# Designing a nanobody against a DivIVA domain-containing protein

The target is a DivIVA domain-containing protein from Actinomycetes.

Target sequence: MSTGEDLATRKIPRSSTGYDRVEVDAFLARAAANLDGRGAMTSTEVRNTRFSTTSGLLGRGYQVQAVDALLDDLEQELRFRGR

Starting nanobody, numbered sequentially along the chain: QVQLVESGGGLVQAGGSLRLSCAASRRPRGGYTMAWFRQAPGKEREFVAKIDDSGSSTTYGDSVKGRFTISRDNAEYLVYLQMDSLKPEDTAVYYCAADYGGDGSTRPEDYDYWGQGTQVTVSS

Backbone model:
Amino acid sequence: MSTGEDLATRKIPRSSTGYDRVEVDAFLARAAANLDGRGAMTSTEVRNTRFSTTSGLLGRGYQVQAVDALLDDLEQELRFRGR
Amino acid sequence: QVQLVESGGGLVQAGGSLRLSCAASRRPRGGYTMAWFRQAPGKEREFVAKIDDSGSSTTYGDSVKGRFTISRDNAEYLVYLQMDSLKPEDTAVYYCAADYGGDGSTRPEDYDYWGQGTQVTVSS
């Protein structure tokens, strides 16, 4: 990924259990703004981010492999930019 | 992405013991159940043991109860399988697996991340 829009428009597979979608969406919205602007988000911050997981009947989350891959790409992009 | 890496497999005589380890490549981003599965040639993966995120609840397959013990060290992102009183029937590739957000079932399809496996061979 190379822009905040690339990140913000990325489709993430859903799962019956997985990372809380509200928490992931909020993080990705902040990350997108920081990629295109002068934001302070760092690769270390991305590496250390944690999310609550959803369970069973309460709702569905994002597939964990997809979120982890996306955040790995974001971390790598930030490192490439020296952040 | 989390990568799981098993170690500790090898050749052992019947009646012997082995301790398998499963290491995560990085700090997980959420809570997870860990399990061991095994697969002998020509057979489907068989549930061996699972342990919940806190380490307080464990479940074992009927064929290994009383002989195998699963444990975890969450500070080091490690899970262990102590295998005692090994039998030739325990010969298989052993896989560790992680299920984020679930309580973990005995079904392989419920697990999100898998190791590549470690061979355990029990000779008579």

All structures and binding effects here are computed predictions, not experimental measurements.

## 1. G101M

In the binder's CDR3, G101 only grazes target T17, T53, T54 and S55. What would you expect G101M to do to binding?

Prediction: Probably weaken it. The variant has no reliable modelled pose, so contacts cannot explain the loss, though methionine may be too bulky here. The starting nanobody remains our working design.

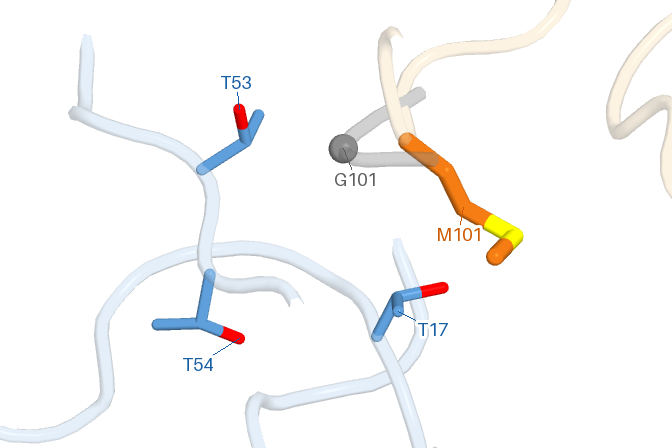
G101M near target T17, T53 and T54, with the old side chain in gray, the new one in orange and target residues in blue. These views use one predicted model apiece and draw its polar contacts as dashes; a bond that most other predictions lack is treated as absent in the text.

## 2. R29F+D112H

Binder R29, in CDR1, lies against target Y19 and L71, forms salt bridges with D68 and D72, and shares a backbone hydrogen bond with F51. Binder D112, in CDR3, touches target V64 and hydrogen-bonds to Q65 through its own backbone. What is your call on R29F+D112H: keep, cut or indifferent?

Prediction: Cut; computed binding worsens. No dependable pose emerges. Losing the arginine's salt bridges is a plausible cause, but this pair cannot tell us which mutation is responsible.

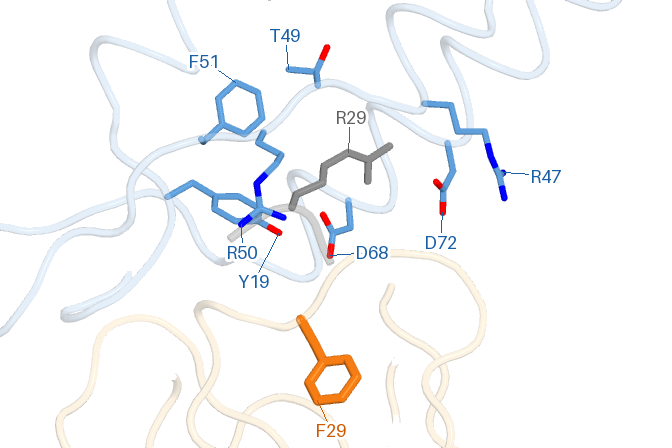
R29F, overlaid on the working design's pose, with target Y19, F51, D68 and D72.

## 3. G101P

Return to binder G101 and its faint contact with target T17 and T53 through S55. Does G101P reduce binding?

Prediction: Yes, it is expected to, so glycine stays. The complex is too uncertain to read contacts from. Proline restricts the backbone and may bend CDR3 out of a useful shape.

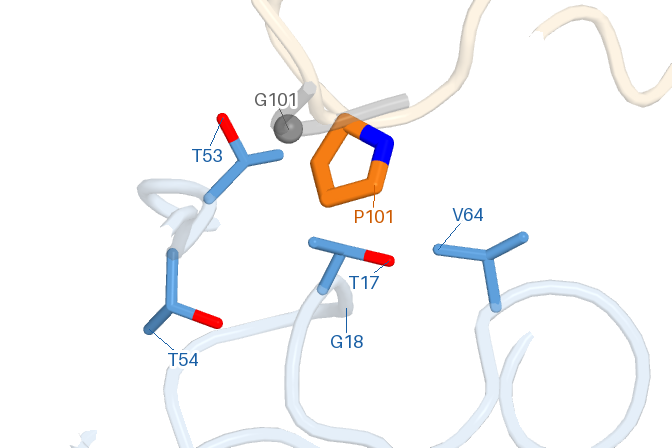
G101P with target T17, G18, T53, T54 and V64.

## 4. R26K+Y113R

In CDR1, binder R26 hydrogen-bonds to the backbone of target R47, close to that residue's own positive charge. In CDR3, binder Y113 rests on target Q65 and hydrogen-bonds to D68. Which binds more strongly, R26K+Y113R or the working design?

Prediction: The working design appears stronger and is retained. The variant cannot be placed with confidence. The shorter lysine might miss the backbone bond, or arginine might be a poor substitute for the aromatic ring; the two effects are not separated.

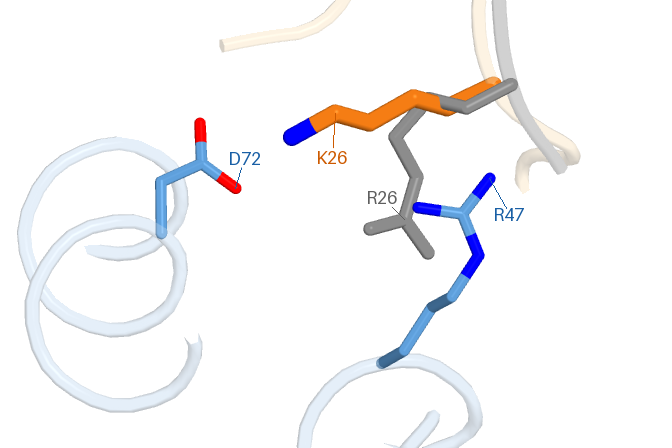
R26K, overlaid on the working design's pose, with target R47 and D72.

## 5. R26I

Now binder R26 changes alone, giving up both its charge beside target R47 and the group that bonds to R47's backbone. What should R26I do to binding, if anything?

Prediction: Probably weaken it, so arginine stays. There is no trustworthy pose to inspect, but the hydrogen bond may be worth more than any relief from charge repulsion.

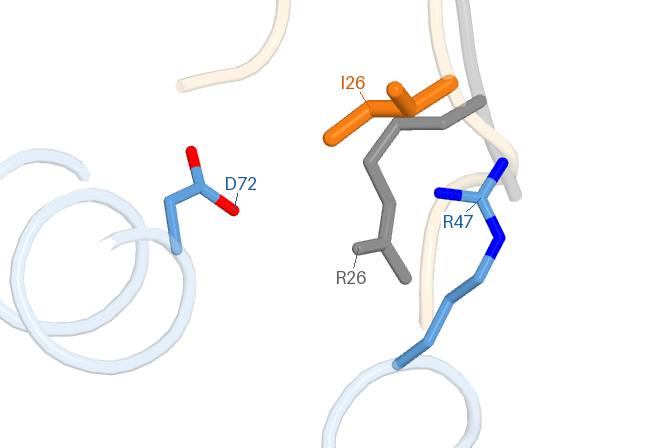
R26I, superimposed on the working design's pose, beside target R47 and D72.

## 6. Y100F

Binder Y100, in CDR3, sits against target V64. Y100F removes its hydroxyl and preserves the ring. Keep, cut or indifferent?

Prediction: Keep; modelled binding improves. F100 still meets V64 and also touches target T53. A less polar ring probably suits the valine and the threonine's methyl group, since a partly buried hydroxyl is costly without a partner. Y100F enters the working design.

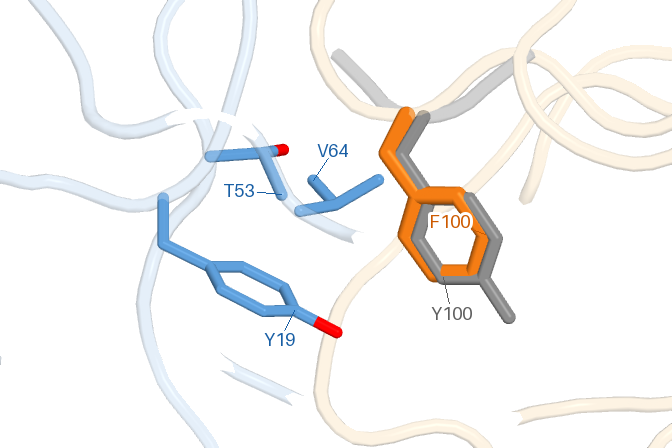
Y100F with target Y19, T53 and V64.

## 7. G31D+D112H

Binder G31, in CDR1, just brushes target R50 and T53, while binder D112 has its contact with target V64 and its backbone bond to Q65. Does G31D+D112H reduce binding?

Prediction: No, predicted binding increases, and both mutations carry forward. D31 forms a salt bridge with R50. H112 preserves the old contacts and adds packing against Q65. Elsewhere, binder R26 gains a salt bridge with target E75, and binder R29 a hydrogen bond to the backbone of target D68.

Pairing an acid with R50 makes chemical sense, as does a broader packing surface at binder position 112, but neither mutation can take the credit alone. Since D112H appears in this improved design, R29F becomes the likelier culprit in variant 2.

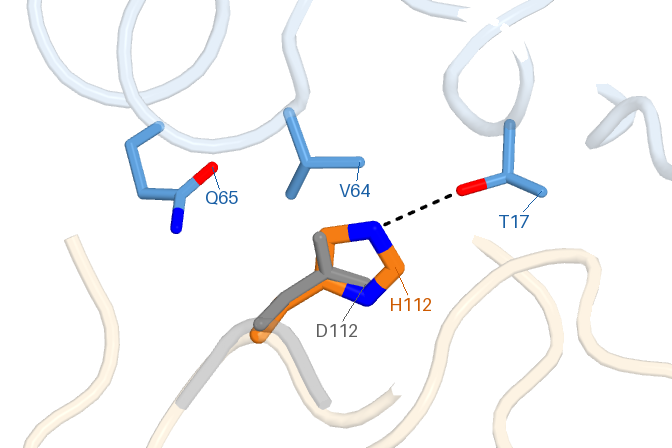
D112H with target T17, V64 and Q65.

## 8. G30A

Binder G30, in CDR1, makes only glancing contact with target Y19, R50, F51 and T53. How would you rank G30A against the working design?

Prediction: The variant appears to bind more strongly and becomes the working design. Its new methyl group rests on Y19. Binder Q1, in the framework, gains contact with target D68; binder R29 trades its bond to D68's backbone for one to the backbone of target V46; and binder R26 loses its bridge to target E75. Alanine plausibly fills a small gap and steadies the loop.

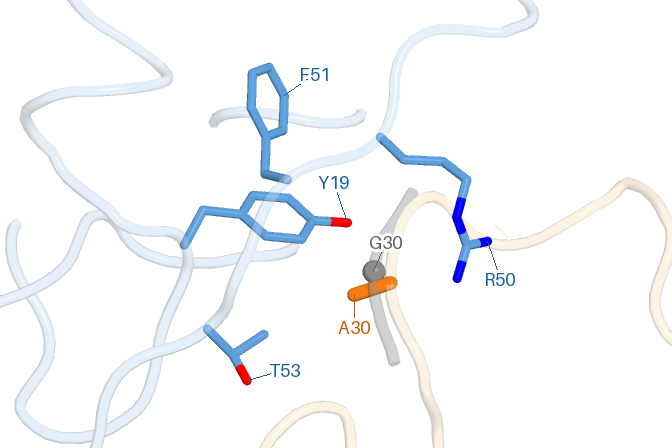
G30A with target Y19, R50, F51 and T53.

## 9. R26L

Binder R26 still donates a hydrogen bond to the backbone of target R47. What do you expect from R26L?

Prediction: Probably weaker binding, so we retain R26. Leucine lies against R47, but its side chain cannot make that bond. Binder R29 now sits near R47's like charge, and binder F100 loses a contact it had acquired with target Y19. As with isoleucine, a hydrophobic side chain seems a poor exchange for a long hydrogen-bond donor.

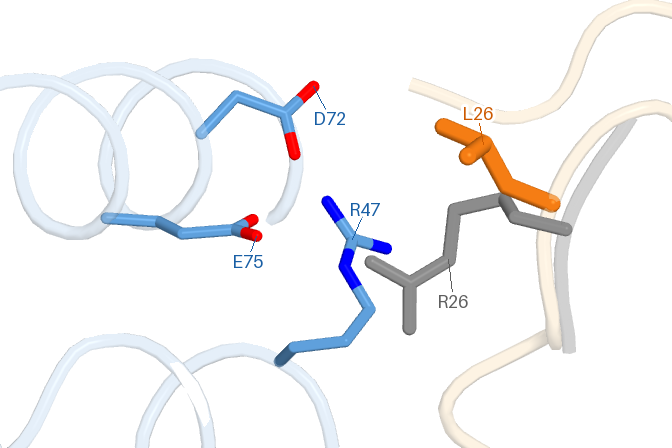
R26L with target R47, D72 and E75.

## 10. Y113R

Binder Y113 now lies across target V64 and Q65 and hydrogen-bonds to D68. Your call on Y113R by itself: keep, cut or indifferent?

Prediction: Cut; computed binding is far worse. Arginine hardly reaches Q65 and forms no salt bridge with D68. Binder Q1 loses its bond to Q65's backbone and its contact with target A69, and binder F100 parts from target Y19. A nearby opposite charge apparently cannot replace the fit of a flat ring on this helix.

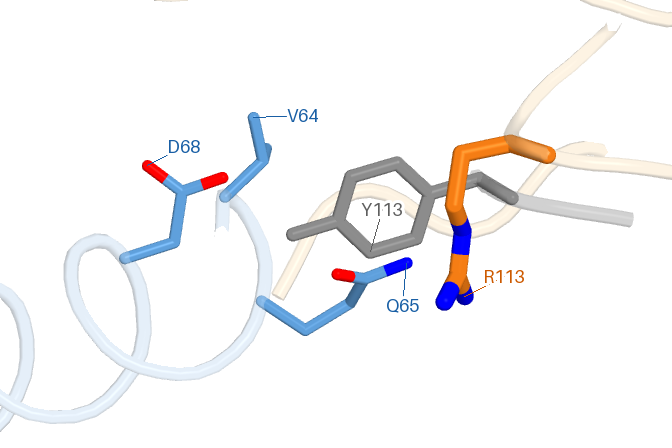
Y113R with target V64, Q65 and D68.

## 11. A30F

The methyl group of binder A30 touches target Y19, and A30F adds an aromatic ring to it. Does this reduce binding?

Prediction: Yes, modelled binding falls sharply, and alanine stays. With no reliable pose, we can only infer that a gap suited to a methyl group is too tight for a ring.

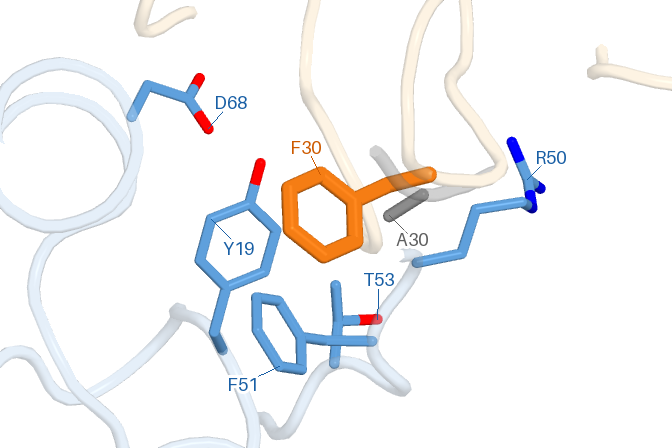
A30F, overlaid on the working design's pose, with target Y19, R50, F51, T53 and D68.

## 12. G101S

At this point binder G101 skims only target T53. Which binds more strongly, G101S or the working design?

Prediction: Neither; they look about equivalent, and glycine is retained. Serine gains contact with target T17, while binder F100 loses contact with target Y19, perhaps an even trade. A small side chain seems tolerable here, whereas methionine and proline fared worse in the starting design.

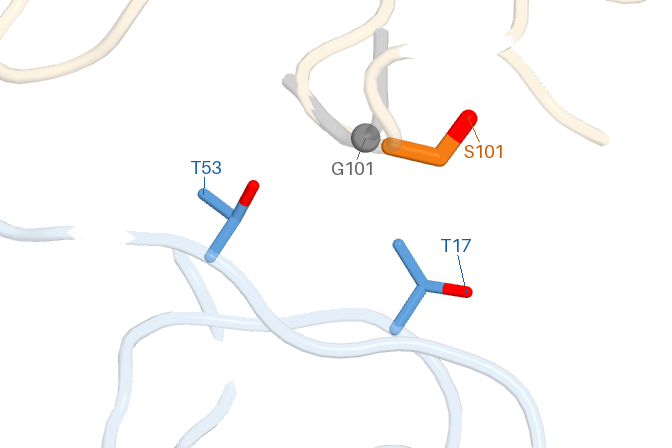
G101S with target T17 and T53.

## 13. Y113W

Consider binder Y113 again, with its ring on target V64 and Q65 and its hydrogen bond to D68. What would the larger aromatic group of Y113W do to binding?

Prediction: Probably weaken it greatly, so the mutation is dropped. Tryptophan holds on to V64 alone. Binder Q1 loses its contacts with target Q65, D68 and A69, and although binder R26 gains packing and a salt bridge with D68, that does not compensate. Aromatic character seems insufficient without tyrosine's size and hydroxyl.

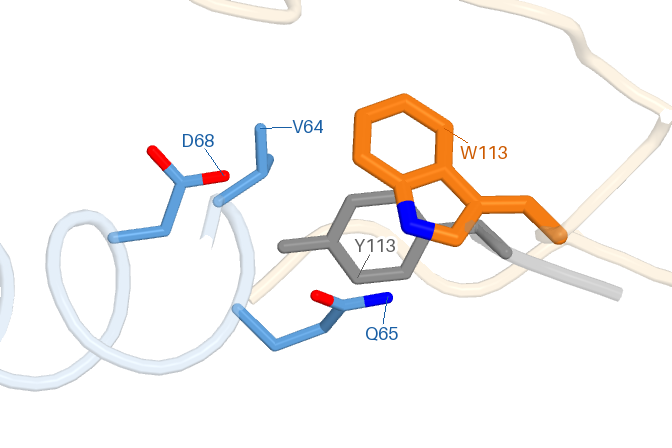
Y113W beside target V64, Q65 and D68.

## 14. Y113Q

Y113Q puts a flexible amide where the binder's tyrosine meets target V64, Q65 and D68. Would you keep it, cut it or call it indifferent?

Prediction: Cut it; expected binding is much worse. Glutamine only grazes Q65 and makes no bond to D68, and binder Q1 again loses target Q65, D68 and A69. Taken together, the replacements suggest that tyrosine supplies both packing and a well-placed hydrogen bond, and helps position Q1.

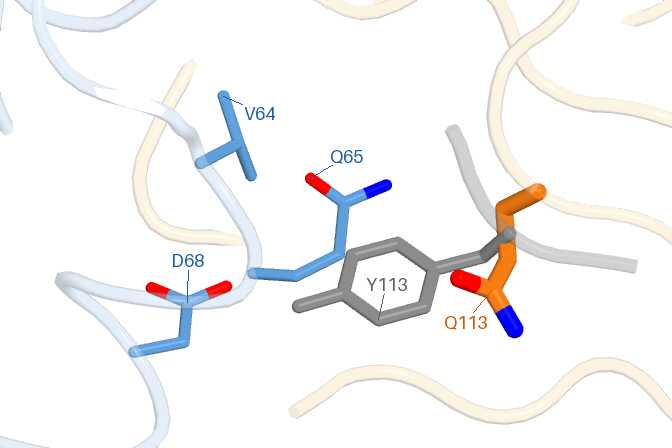
Y113Q near target V64, Q65 and D68.

## 15. R27K+A30G

Binder R27, in CDR1, sits near the like charge of target R50, and binder A30 rests on target Y19. Does R27K+A30G reduce binding?

Prediction: Yes, computed binding drops, and neither mutation is kept. K27 scarcely meets R50, and G30 gives up the packing on Y19. Binder R26 regains its bridge to target E75, but binder R29 loses its bond to target V46, and binder F100 its contact with Y19. Undoing the favorable G30A could account for the decline, so the effect of R27K remains unknown.

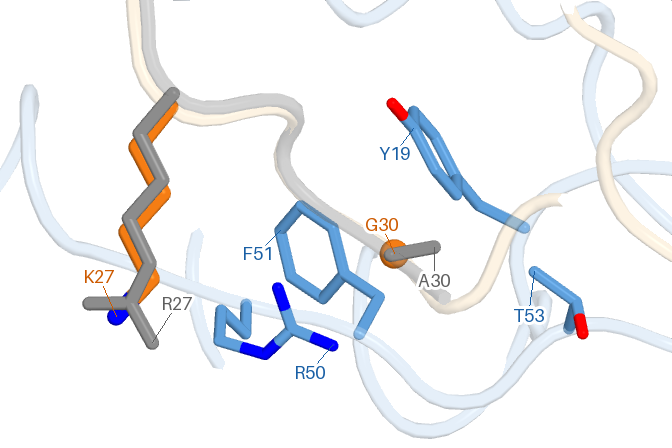
R27K+A30G with target Y19, R50, F51 and T53.

## 16. R29F+A30G

Binder R29 now touches target Y19, T49 and L71, bonds to the backbones of V46 and F51, and pairs with D68 and D72. Its neighbor A30 contacts target Y19. How does R29F+A30G rank against the working design?

Prediction: The working design is expected to bind far more strongly, and it stands. The variant yields no convincing pose. Phenylalanine cannot reproduce arginine's salt bridges or side-chain hydrogen bonds, which probably adds to the cost of losing the alanine, though R29F has not been tested alone.

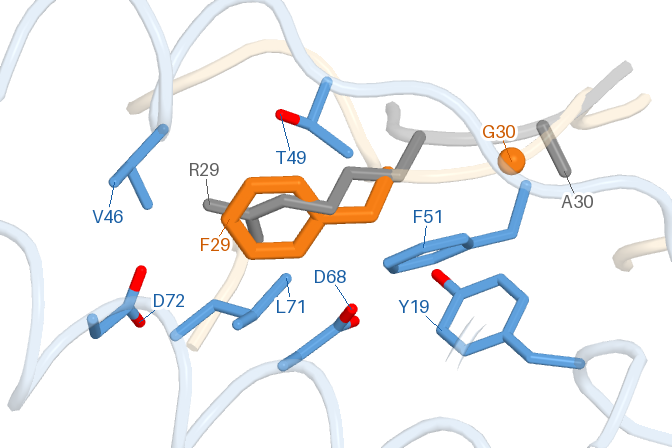
R29F+A30G with target Y19, V46, T49, F51, D68, L71 and D72.

## 17. D99F

Binder D99, in CDR3, has no consistent contact with the target. What would you expect D99F to do to binding, if anything?

Prediction: Probably strengthen it, and the mutation is kept. F99 reaches target T17 and packs against it. The ring likely extends the nonpolar surface beside binder F100, though removing the aspartate's charge may also contribute.

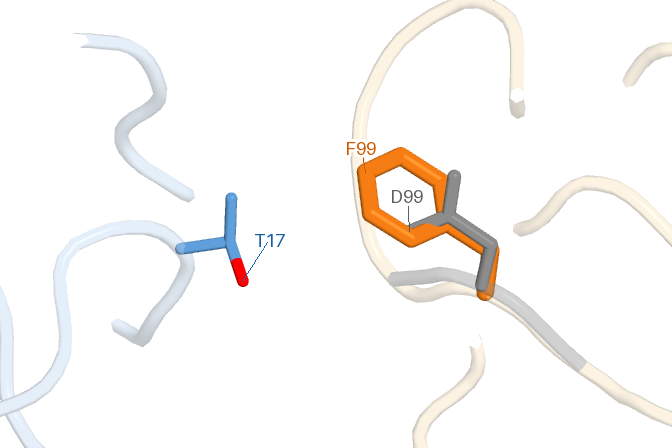
D99F with target T17.

## What does this target want from a binder?

The best design overall carries G30A+G31D+D99F+Y100F+D112H. It is predicted to bind far better than the starting nanobody, and its interface is modelled with confidence.

Final sequence: QVQLVESGGGLVQAGGSLRLSCAASRRPRADYTMAWFRQAPGKEREFVAKIDDSGSSTTYGDSVKGRFTISRDNAEYLVYLQMDSLKPEDTAVYYCAAFFGGDGSTRPEDYHYWGQGTQVTVSS

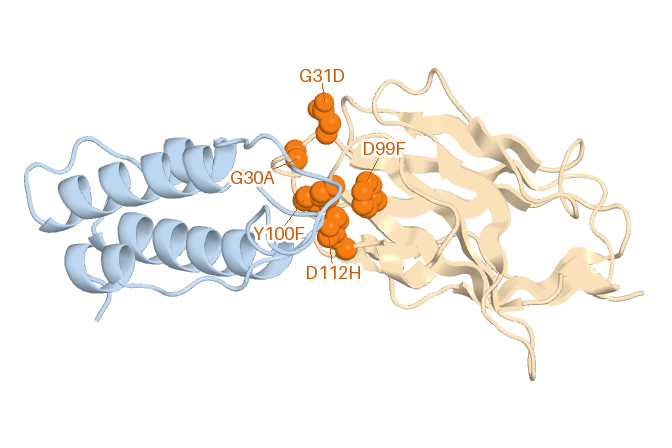
The whole final complex, with the target in pale blue, the binder in pale orange and side chains that differ from the start as orange spheres.

The predictions favor an interface built around binder R29 and Y113. Arginine at 29 combines packing on target Y19 and L71 with hydrogen bonds to the target backbone and a salt bridge to D68, although its replacement was tested only in pairs. Tyrosine at 113 covers target V64 and Q65 and bonds to D68, with binder Q1 on the same helix. Binder R26 supplies a long donor to the backbone of target R47.

Around these, the predictions favor a small alanine at binder position 30 against target Y19, and phenylalanines at 99 and 100 against target T17, Y19 and V64. Binder D31 and H112 are favored as a pair: the acid meets target R50, and the histidine ends up touching target V64 and hydrogen-bonding to T17 and Q65.

They argue against aliphatic replacements at binder position 26, a large ring at 30, methionine or proline at 101, and probably the loss of arginine at 29. Exchanging the tyrosine at 113 for a charged, larger or more flexible side chain brings a large predicted loss in each case.